An exposed leucine, set on a strand among acidic residues, marks this site on a cyclic nucleotide-binding domain-containing protein from Actinomycetota. The binder is an antibody Fv. Every structure and outcome here is a prediction model's view of the interface, and none comes from an experiment.

Target sequence: MPLRKDAKIELIRSVPLFSSCSKRELSEIASMADELDFPEGKTLIKEGERGREFLVLVEGTVEVSRKGRKLPPLGRADCIGEIALVLDVPRTATVTTTSSVRALVLTNQSFRSLLEGSPQIQLKVIRSLAERLAPEIV

Starting design: VH: QVQLVQSGAEVKKPGASVKVSCKAFGYTFNDDKIHWVRQAPGQGLEWVGWIYLDSPFDNYAQKFQGRVTMTRDTSISTAYMELSRLRSDDTAVYYCARTERLKPGDRVIAYWGQGTMVTVSS VL: DIQMTQSPSSVSASVGDRVTIACRASQSEDIPVNWYQQRPGKAPQLLIYATDKLHSGVPSRFSGSGSGTDFTLTINSLQPEDFATYYCQQNEIDTVTFGGGTKLEIK

Computed backbone of the complex, before any changes:
């Protein structure tokens, strides 16, 4: 059963990139995301490949590995590939489902289209990214 | 305006494979999914699967798992559907189709290619 | 998984008639229905989306309604160009299901 609209908005609000967005802005972001189901054992992201999609887990669990090492698993409300929304860079980890998984998927192209139509969301995303970088630069 | 142009008709023998192409024109920057739908002569529409044009994700109807492969070449805005181990009951018109966002959160199949007739006969 | 049953499978009608086509979904998830028209030898065309909204360019004689498992497409004052096959369609998360179709023939 698809997520209800308010549940989808609250899930998107939990994403750090969008934490300062209004409910209306979160609704616009949510409208661009697809809800997808994945079987157990599916590789969602493969290390070294270029990816253009971002995922927010709705249900299920994934394992994460990098250069052969296991990283902490991810589950409900965790994000995968947030950087792919703004950069075209190789994936830094492999993410594989360890149960059946439902996720919200937002592609770089869909997100870019949204930003072009909404300068307010664009500015908030820029600010969120700058806030993450400020401790490392200053 | 979105326009989808498919490859020409194919005649194949049982056991062979077919690869149908679907080239998109008039690109709409917020639509990144291609569906494939087939229709046997005198029959209804049957969904085969979809592939993202701009992402590695896909989904195939269970009936076609293991026999269908959908690919794309984003440099020329073209999607492909390959169906292997053809049988006579795979004879159908194969359509590609793209979605339109008609309201927030809804992707609706709205733009269809002209169809590609695939005939499988001995 | 959703299964969709259309009825009738065919109907004969005259120009000017009112025709109603039914679509029943196997699950009561309150999922919207889309309707497609297919003229002989042509690709399908979107008529109705979100159960009751006309796609751009679709004449107002077409209407859709329904909820739960029961949906209808109504054509008021049938025109010669309306003789075609009609399909209902629903999505289940990331899969697509079409009804079996209803062929509308001239009497």
């Amino acid at each position: 059963m698809p997520l209800r609209k308010d549940a989808k908005i609250e899930l998107i609000r939990s994403v750090p990139l969008f934490s300062s967005c209004s409910k209306r802005e979160l609704s616009e972001i949510a409208s661009m995301a697809d809800e997808l189901d994945f079987p157990e054992g599916k590789t969602l992201i493969k290390e070294g490949e270029r990816g253009r999609e971002f995922l927010v887990l709705v249900e299920g669990t994934v394992e994460v590995s990098r250069k052969g090492r296991k990283l902490p698993p991810l589950g409900r409300a965790d994000c995968i590939g947030e950087i792919a929304l703004v950069l075209d860079v190789p994936r830094t980890a492999t993410v594989t489902t360890t149960s059946s998984v439902r996720a919200l998927v937002l592609t770089n192209q869909s997100f870019r289209s949204l930003l072009e139509g909404s300068p307010q969301i664009q500015l908030k995303v820029i600010r969120s990214l700058a806030e993450r970088l400020a401790p490392e630069i200053v | 305006q979105v326009q989808l142009v498919q490859s020409g008709a194919e005649v194949k023998k049982p056991g062979a494979s077919v690869k149908v192409s679907c080239k998109a024109f008039g690109y709409t920057f917020n639509d990144d999914k291609i569906h494939w739908v087939r229709q046997a002569p005198g029959q209804g529409l049957e969904w085969v699967g979809w592939i993202y044009l701009d992402s590695p994700f896909d989904n195939y109807a269970q009936k076609f798992q293991g026999r269908v492969t959908m690919t794309r070449d984003t440099s020329i805005s073209t999607a492909y559907m390959e169906l292997s181990r053809l049988r006579s009951d795979d004879t159908a018109v194969y359509y590609c189709a793209r979605t339109e966002r008609l309201k927030p959160g809804d992707r609706v199949i709205a733009y269809w290619g002209q169809g590609t007739m695939v005939t499988v006969s001995s | 998984d959703i299964q969709m049953t259309q009825s009738p499978s065919s109907v004969s009608a005259s120009v000017g008639d009112r025709v109603t086509i039914a679509c029943r979904a196997s699950q009561s998830e309150d999922i919207p229905v889309n309707w497609y028209q297919q003229r002989p030898g042509k690709a399908p065309q979107l008529l109705i989306y979100a159960t009751d909204k006309l796609h751009s360019g679709v004449p107002s004689r077409f209407s859709g309604s329904g909820s739960g498992t029961d949906f209808t497409l109504t054509i008021n004052s049938l025109q010669p160009e309306d003789f075609a096959t009609y399909y209902c369609q629903q999505n289940e998360i990331d899969t697509v299901t079409f009804g079996g179709g209803t062929k509308l023939e001239i009497k």

Binder residues carry H: (heavy chain) or L: (light chain) and are numbered sequentially along each chain; target residues have no prefix. At the start, that leucine, Leu36, touches H:Trp50, H:Tyr52, H:Phe57, L:Ile93 and L:Asp94. Each variant is made from and compared with the template, the best design so far.

## Variant 1

What happens when H:Y52I, H:R101L and L:E29T come together?

The variant is far less likely to bind, by the model. In the template, H:Tyr52 hydrogen-bonds to Asp34 and rests on Leu36, H:Arg101 bonds to the backbone of Ser31 and Met32, and L:Glu29 grazes Met1. Isoleucine and leucine cannot supply those hydrogen bonds, but no reliable pose emerges and no single mutation can be blamed.

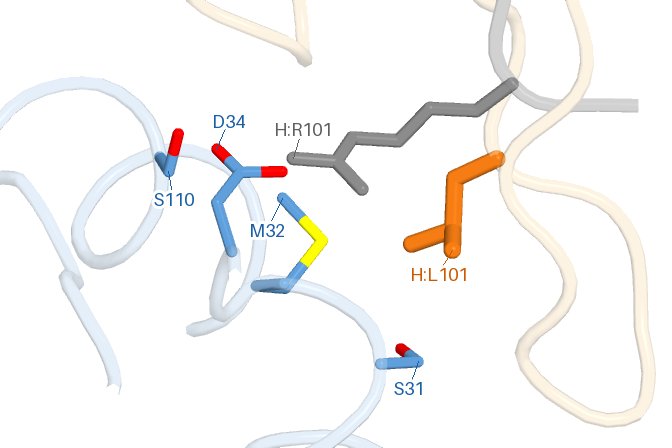
H:R101L is shown with the old side chain gray, the new one orange, and target residues Ser31, Met32, Asp34 and Ser110 blue. Dashes in these pictures mark polar contacts in a single prediction; the description keeps to bonds found in a majority of the models.

## Variant 2

How do H:F29L, H:D54F and H:P104Y fare, one in each heavy-chain CDR?

They are predicted to be very harmful. Beforehand, H:Phe29 makes a backbone hydrogen bond to Gln109, H:Asp54 forms a salt bridge with Arg52, and H:Pro104 brushes Ser31. Phenylalanine cannot keep the charge pair, though without a dependable structure the cause stays open.

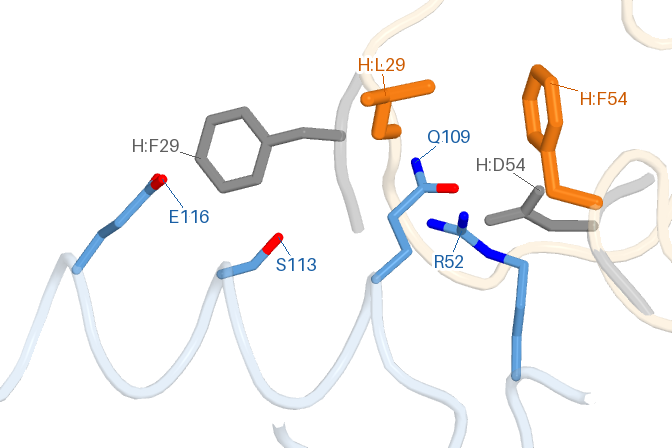
H:F29L and H:D54F are laid onto the template's pose, near Arg52, Gln109, Ser113 and Glu116.

## Variant 3

What does H:R107K do in CDR-H3?

By the model, it makes the design more likely to bind, and this variant becomes the template. Arginine lies against Asp34 and forms a salt bridge with it. Lysine keeps the bridge while also touching Met32 and hydrogen-bonding to its backbone, a bond that H:Arg101 gives up. H:Lys33 and H:Tyr52 gain packing against Asp34, suggesting that the smaller charged group allows a closer fit.

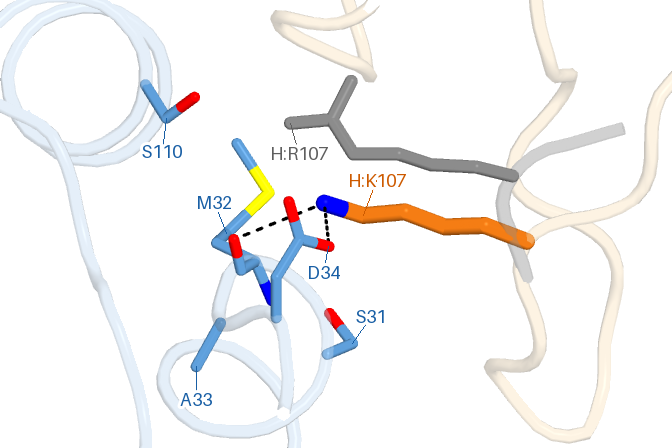
H:R107K appears beside Ser31, Met32, Ala33 and Asp34.

## Variant 4

What follows from pairing H:Y52R with H:G105V?

Binding becomes much less likely, by the model, which cannot place the variant with confidence. H:Tyr52 bonds to Asp34 and covers Leu36 and Val105, while H:Gly105 has no steady contact. Arginine could in principle pair with Asp34, but may replace the ring's packing poorly; valine may also restrict the CDR-H3 backbone.

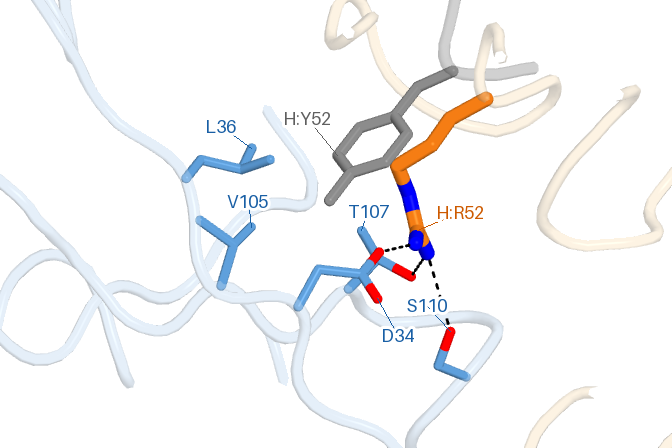
H:Y52R is drawn with Asp34, Leu36, Val105 and Thr107.

## Variant 5

How does H:Y52N fare alone in CDR-H2?

This mutation is predicted to be very harmful, leaving no trustworthy pose. Asparagine can form hydrogen bonds, but it is probably too short to reach Asp34 as tyrosine does, and it offers little surface to Leu36 and Val105.

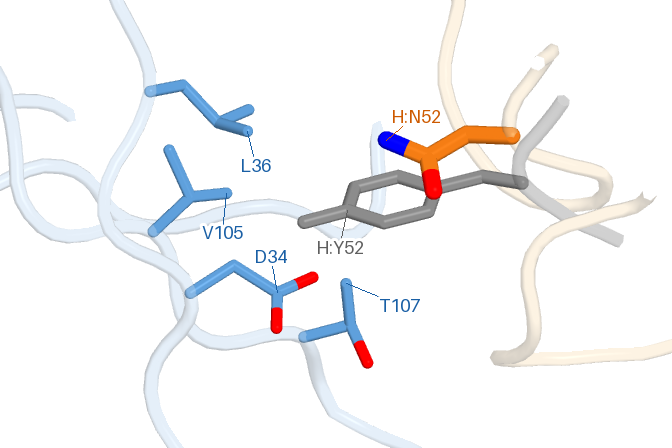
Asp34, Leu36, Val105 and Thr107 are shown around H:Y52N.

## Variant 6

Do H:D31Y and H:P56E together help or hurt?

The pair is predicted to be strongly harmful. Tyrosine removes the like-charge approach of H:Asp31 to Asp34 and leans on Gln109, while H:Glu56, like the proline, only skims Glu53. Elsewhere, H:Asp32 loses its hydrogen bond to Thr107 and H:Tyr52 leaves Val105. Those losses, or the new negative charge near Glu53, may outweigh the gains.

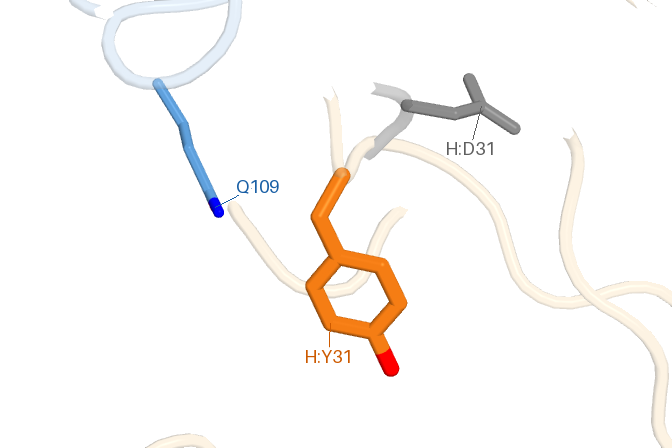
H:D31Y is shown near Gln109, with the old binder laid onto the new pose.

## Variant 7

What is the effect of H:D31I with H:Y52F?

By the model, this variant is far less likely to bind. H:Ile31 removes a negative charge near Asp34 and hardly reaches Gln109. H:Phe52 keeps the ring's contacts with Asp34, Leu36 and Val105 but lacks its hydrogen bond. The bonds from H:Asp32 to Thr107 and H:Ser55 to Glu53 also disappear. The tyrosine hydroxyl may therefore matter, although the paired mutations leave that uncertain.

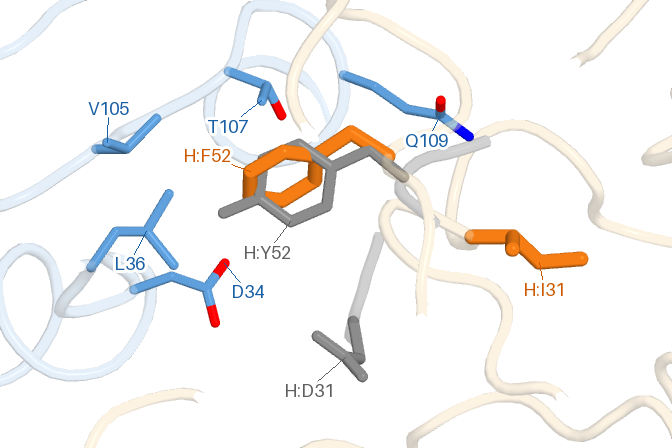
H:Y52F and H:D31I appear with Asp34, Leu36, Val105, Thr107 and Gln109.

## Variant 8

How does the design respond to L:D94F in CDR-L3?

The mutation is predicted to be severely harmful, and the complex has no reliable pose. L:Asp94 sits near the like charge of Asp37, yet it also hydrogen-bonds to that residue's backbone and touches Leu36. Losing the bond, or adding a bulky ring, plausibly costs more than relieving the repulsion gains.

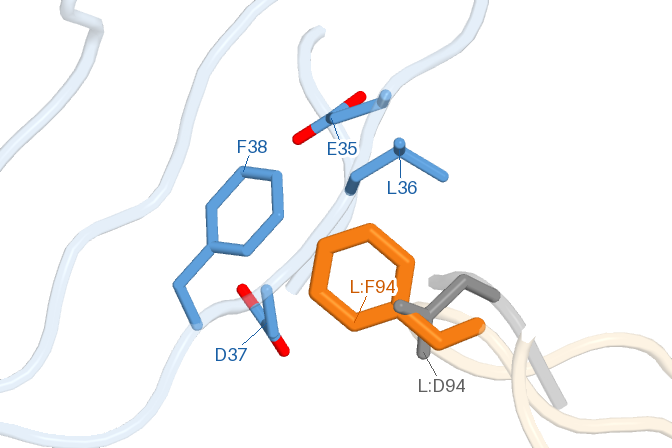
L:D94F is laid onto the template's pose beside Glu35, Leu36, Asp37 and Phe38.

## Variant 9

What comes of combining H:P56I, H:R101L and L:K53N?

Together they are predicted to be helpful, and all three enter the template. H:Ile56 lightly touches Leu44 as well as Glu53. H:Leu101 stays against Ser31 but gives up arginine's hydrogen bond to it and its Met32 contact. Neither L:Lys53 nor L:Asn53 steadily meets the target. H:Asp54 gains contact with Gln109, while H:Tyr52 loses Leu36. These mixed changes do not clearly explain the gain.

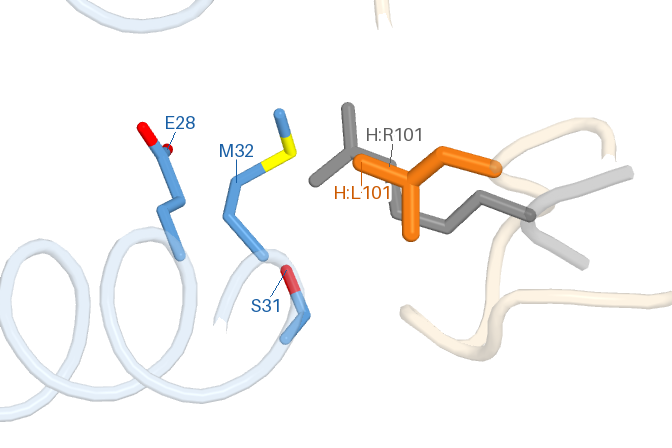
H:R101L is drawn near Glu28, Ser31 and Met32.

## Variant 10

What does L:I93Q do in CDR-L3?

It leaves the design much less likely to bind, by the model. Isoleucine nestles among Pro2, Glu35, Leu36, Asp37 and Arg102. With glutamine the pose shifts, and the new side chain meets Ser31 and hydrogen-bonds to Lys8 and the Ala30 backbone. H:Phe57 also loses Leu55. The branched, nonpolar isoleucine seems to hold the antibody in register.

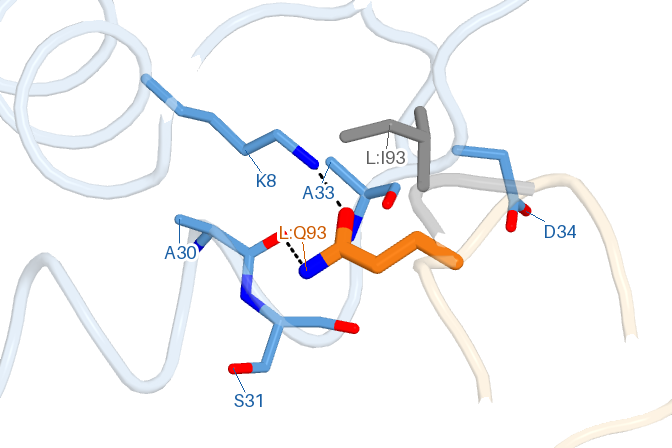
L:I93Q is shown with Lys8, Ala30 and Ser31, the old binder laid onto the new pose.

## Variant 11

How do H:D32N and L:E92Y fare together?

The variant is more likely to bind, by the model, and becomes the template. L:Glu92 has no steady contact, whereas tyrosine lies against Pro2 and hydrogen-bonds to the Met1 backbone. H:Asp32 brushes Thr107, Gln109 and Ser110; asparagine brushes only Gln109. The gain comes even though H:Asp54 loses its salt bridge with Arg52. It may reflect the new N-terminal contacts, less negative charge facing an acidic site, or both.

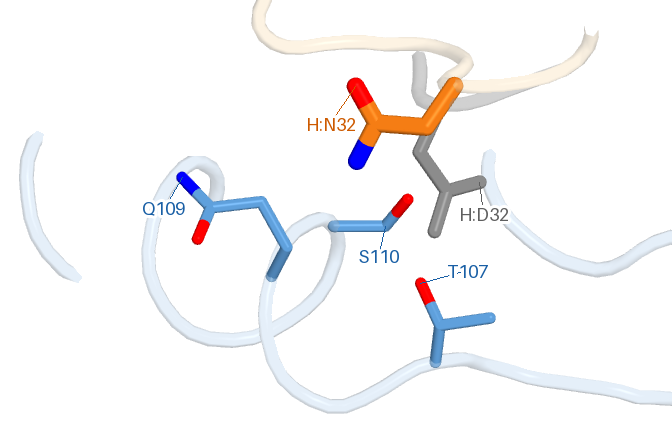
H:D32N appears alongside Thr107, Gln109 and Ser110.

## Variant 12

What happens with H:N30T and L:E29T, in the first CDR of each chain?

The pair is predicted to be harmless but no improvement, so the template stays. The threonines preserve the existing contacts, with Met32 and Met1 respectively. H:Thr30 adds a backbone hydrogen bond to Ser110 while H:Lys33 loses packing against Asp34, changes that may offset each other.

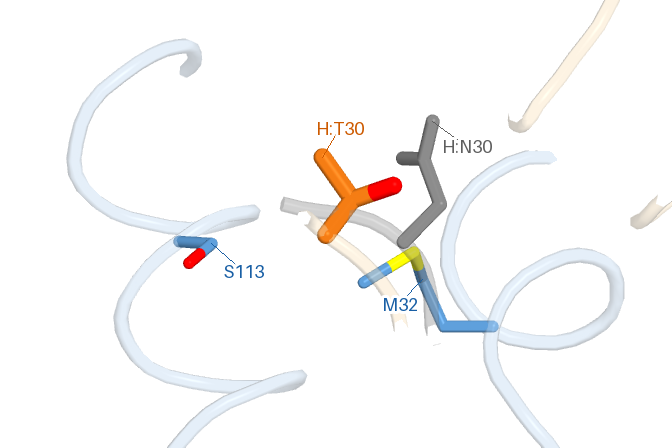
H:N30T is shown with Met32 and Ser113.

## Variant 13

Where do H:Y52N, H:F57H and H:K107W leave the design?

It is far less likely to bind, by the model, and no convincing pose remains. In the template, H:Tyr52 and H:Lys107 both engage Asp34, and H:Phe57 fills a largely hydrophobic patch formed by Leu36, Phe38, Leu44, Glu53, Leu55 and Val105. Histidine is more polar and tryptophan is uncharged, but H:Y52N, already damaging alone, could account for the result.

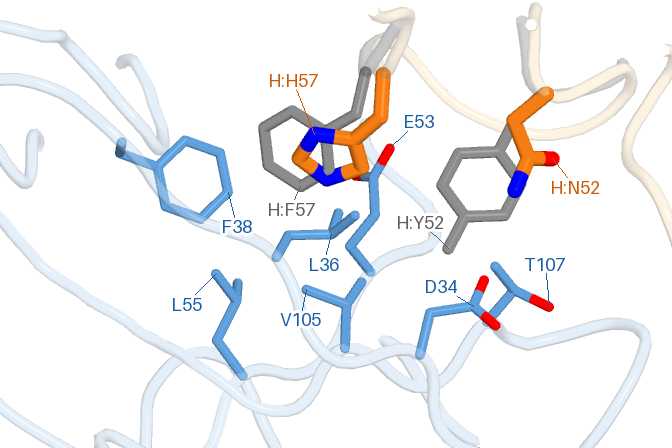
H:F57H and H:Y52N are drawn with Asp34, Leu36, Phe38, Glu53, Leu55 and Val105.

## Variant 14

What does H:K107Y do by itself?

It is predicted to be harmful. Tyrosine keeps both the packing and the backbone hydrogen bond with Met32, but merely rests against Asp34 where lysine forms a salt bridge. H:Asn32 gains a hydrogen bond to Asp34, and H:Ile56 loses its backbone bond to Glu53. The lost positive charge is a likely cause of the decline.

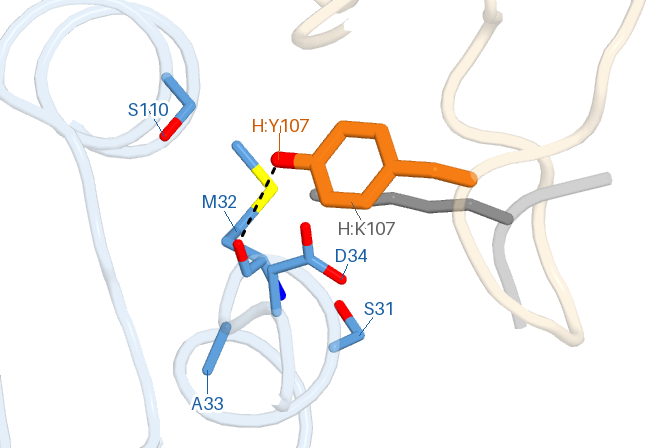
Ser31, Met32, Ala33 and Asp34 are shown beside H:K107Y.

## Variant 15

How does H:L102F in CDR-H3 turn out?

By the model, binding is about as likely as before, and the template is kept. Neither side chain makes steady contact with the target, which probably explains the tolerance.

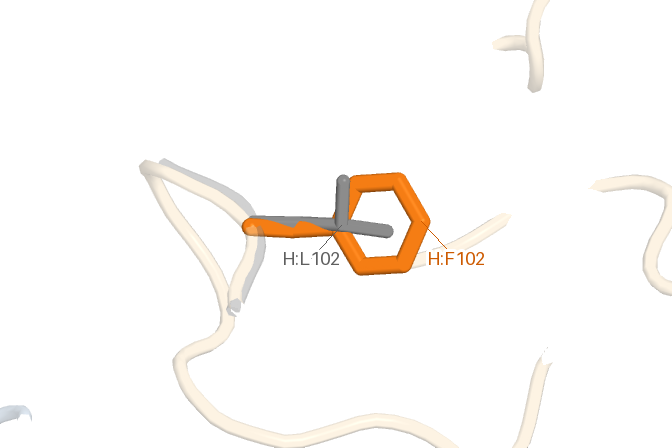
H:L102F is shown with no target residue close enough to draw.

## Variant 16

What is the effect of L:E29T alone?

The mutation is predicted to be harmless, with no clear gain, and is not carried forward. Glutamate lies against Met1 while threonine only grazes it, and H:Asn32 picks up a hydrogen bond to Thr107. This edge contact seems to matter little. Since H:R101L also appears in an improved variant, H:Y52I is the likeliest source of harm in variant 1.

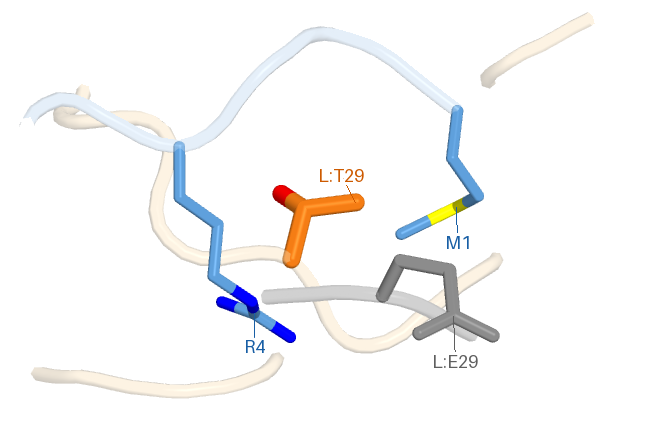
L:E29T appears near Met1 and Arg4.

## The best design

Variant 11 is the best overall and, by the model, far more likely to bind than the starting design, with a confidently predicted interface. It carries H:D32N, H:P56I, H:R101L, H:R107K, L:K53N and L:E92Y.

Final sequence: VH: QVQLVQSGAEVKKPGASVKVSCKAFGYTFNDNKIHWVRQAPGQGLEWVGWIYLDSIFDNYAQKFQGRVTMTRDTSISTAYMELSRLRSDDTAVYYCARTELLKPGDKVIAYWGQGTMVTVSS VL: DIQMTQSPSSVSASVGDRVTIACRASQSEDIPVNWYQQRPGKAPQLLIYATDNLHSGVPSRFSGSGSGTDFTLTINSLQPEDFATYYCQQNYIDTVTFGGGTKLEIK

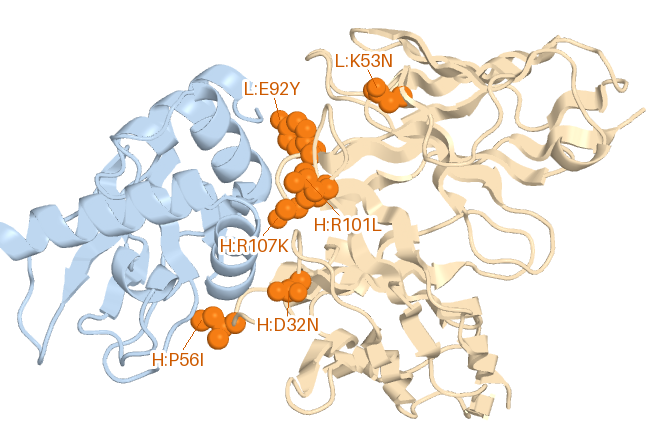
The final complex shows the target in pale blue, the binder in pale orange, and side chains that differ from the start as orange spheres.

## What this target wants

The predictions favor nonpolar cover around Leu36. H:Trp50 and H:Phe57 supply aromatic surfaces, though neither is varied alone. In the light chain, L:Ile93 provides a branched hydrophobic anchor and L:Asp94 a small polar partner for the Asp37 backbone.

Around Asp34, the model favors hydrogen-bond donors and positive charge: H:Tyr52, H:Lys33 and H:Lys107, where lysine outperforms both arginine and tyrosine. L:Tyr92 at the target's N-terminus, H:Asn32, H:Ile56 and H:Leu101 belong to favored combinations, with their separate contributions unresolved.

The predictions argue against replacing H:Tyr52, putting polar glutamine in place of L:Ile93, or swapping L:Asp94 for a bulky ring. There appears to be more freedom at the margins, at L:Glu29 and H:Leu102.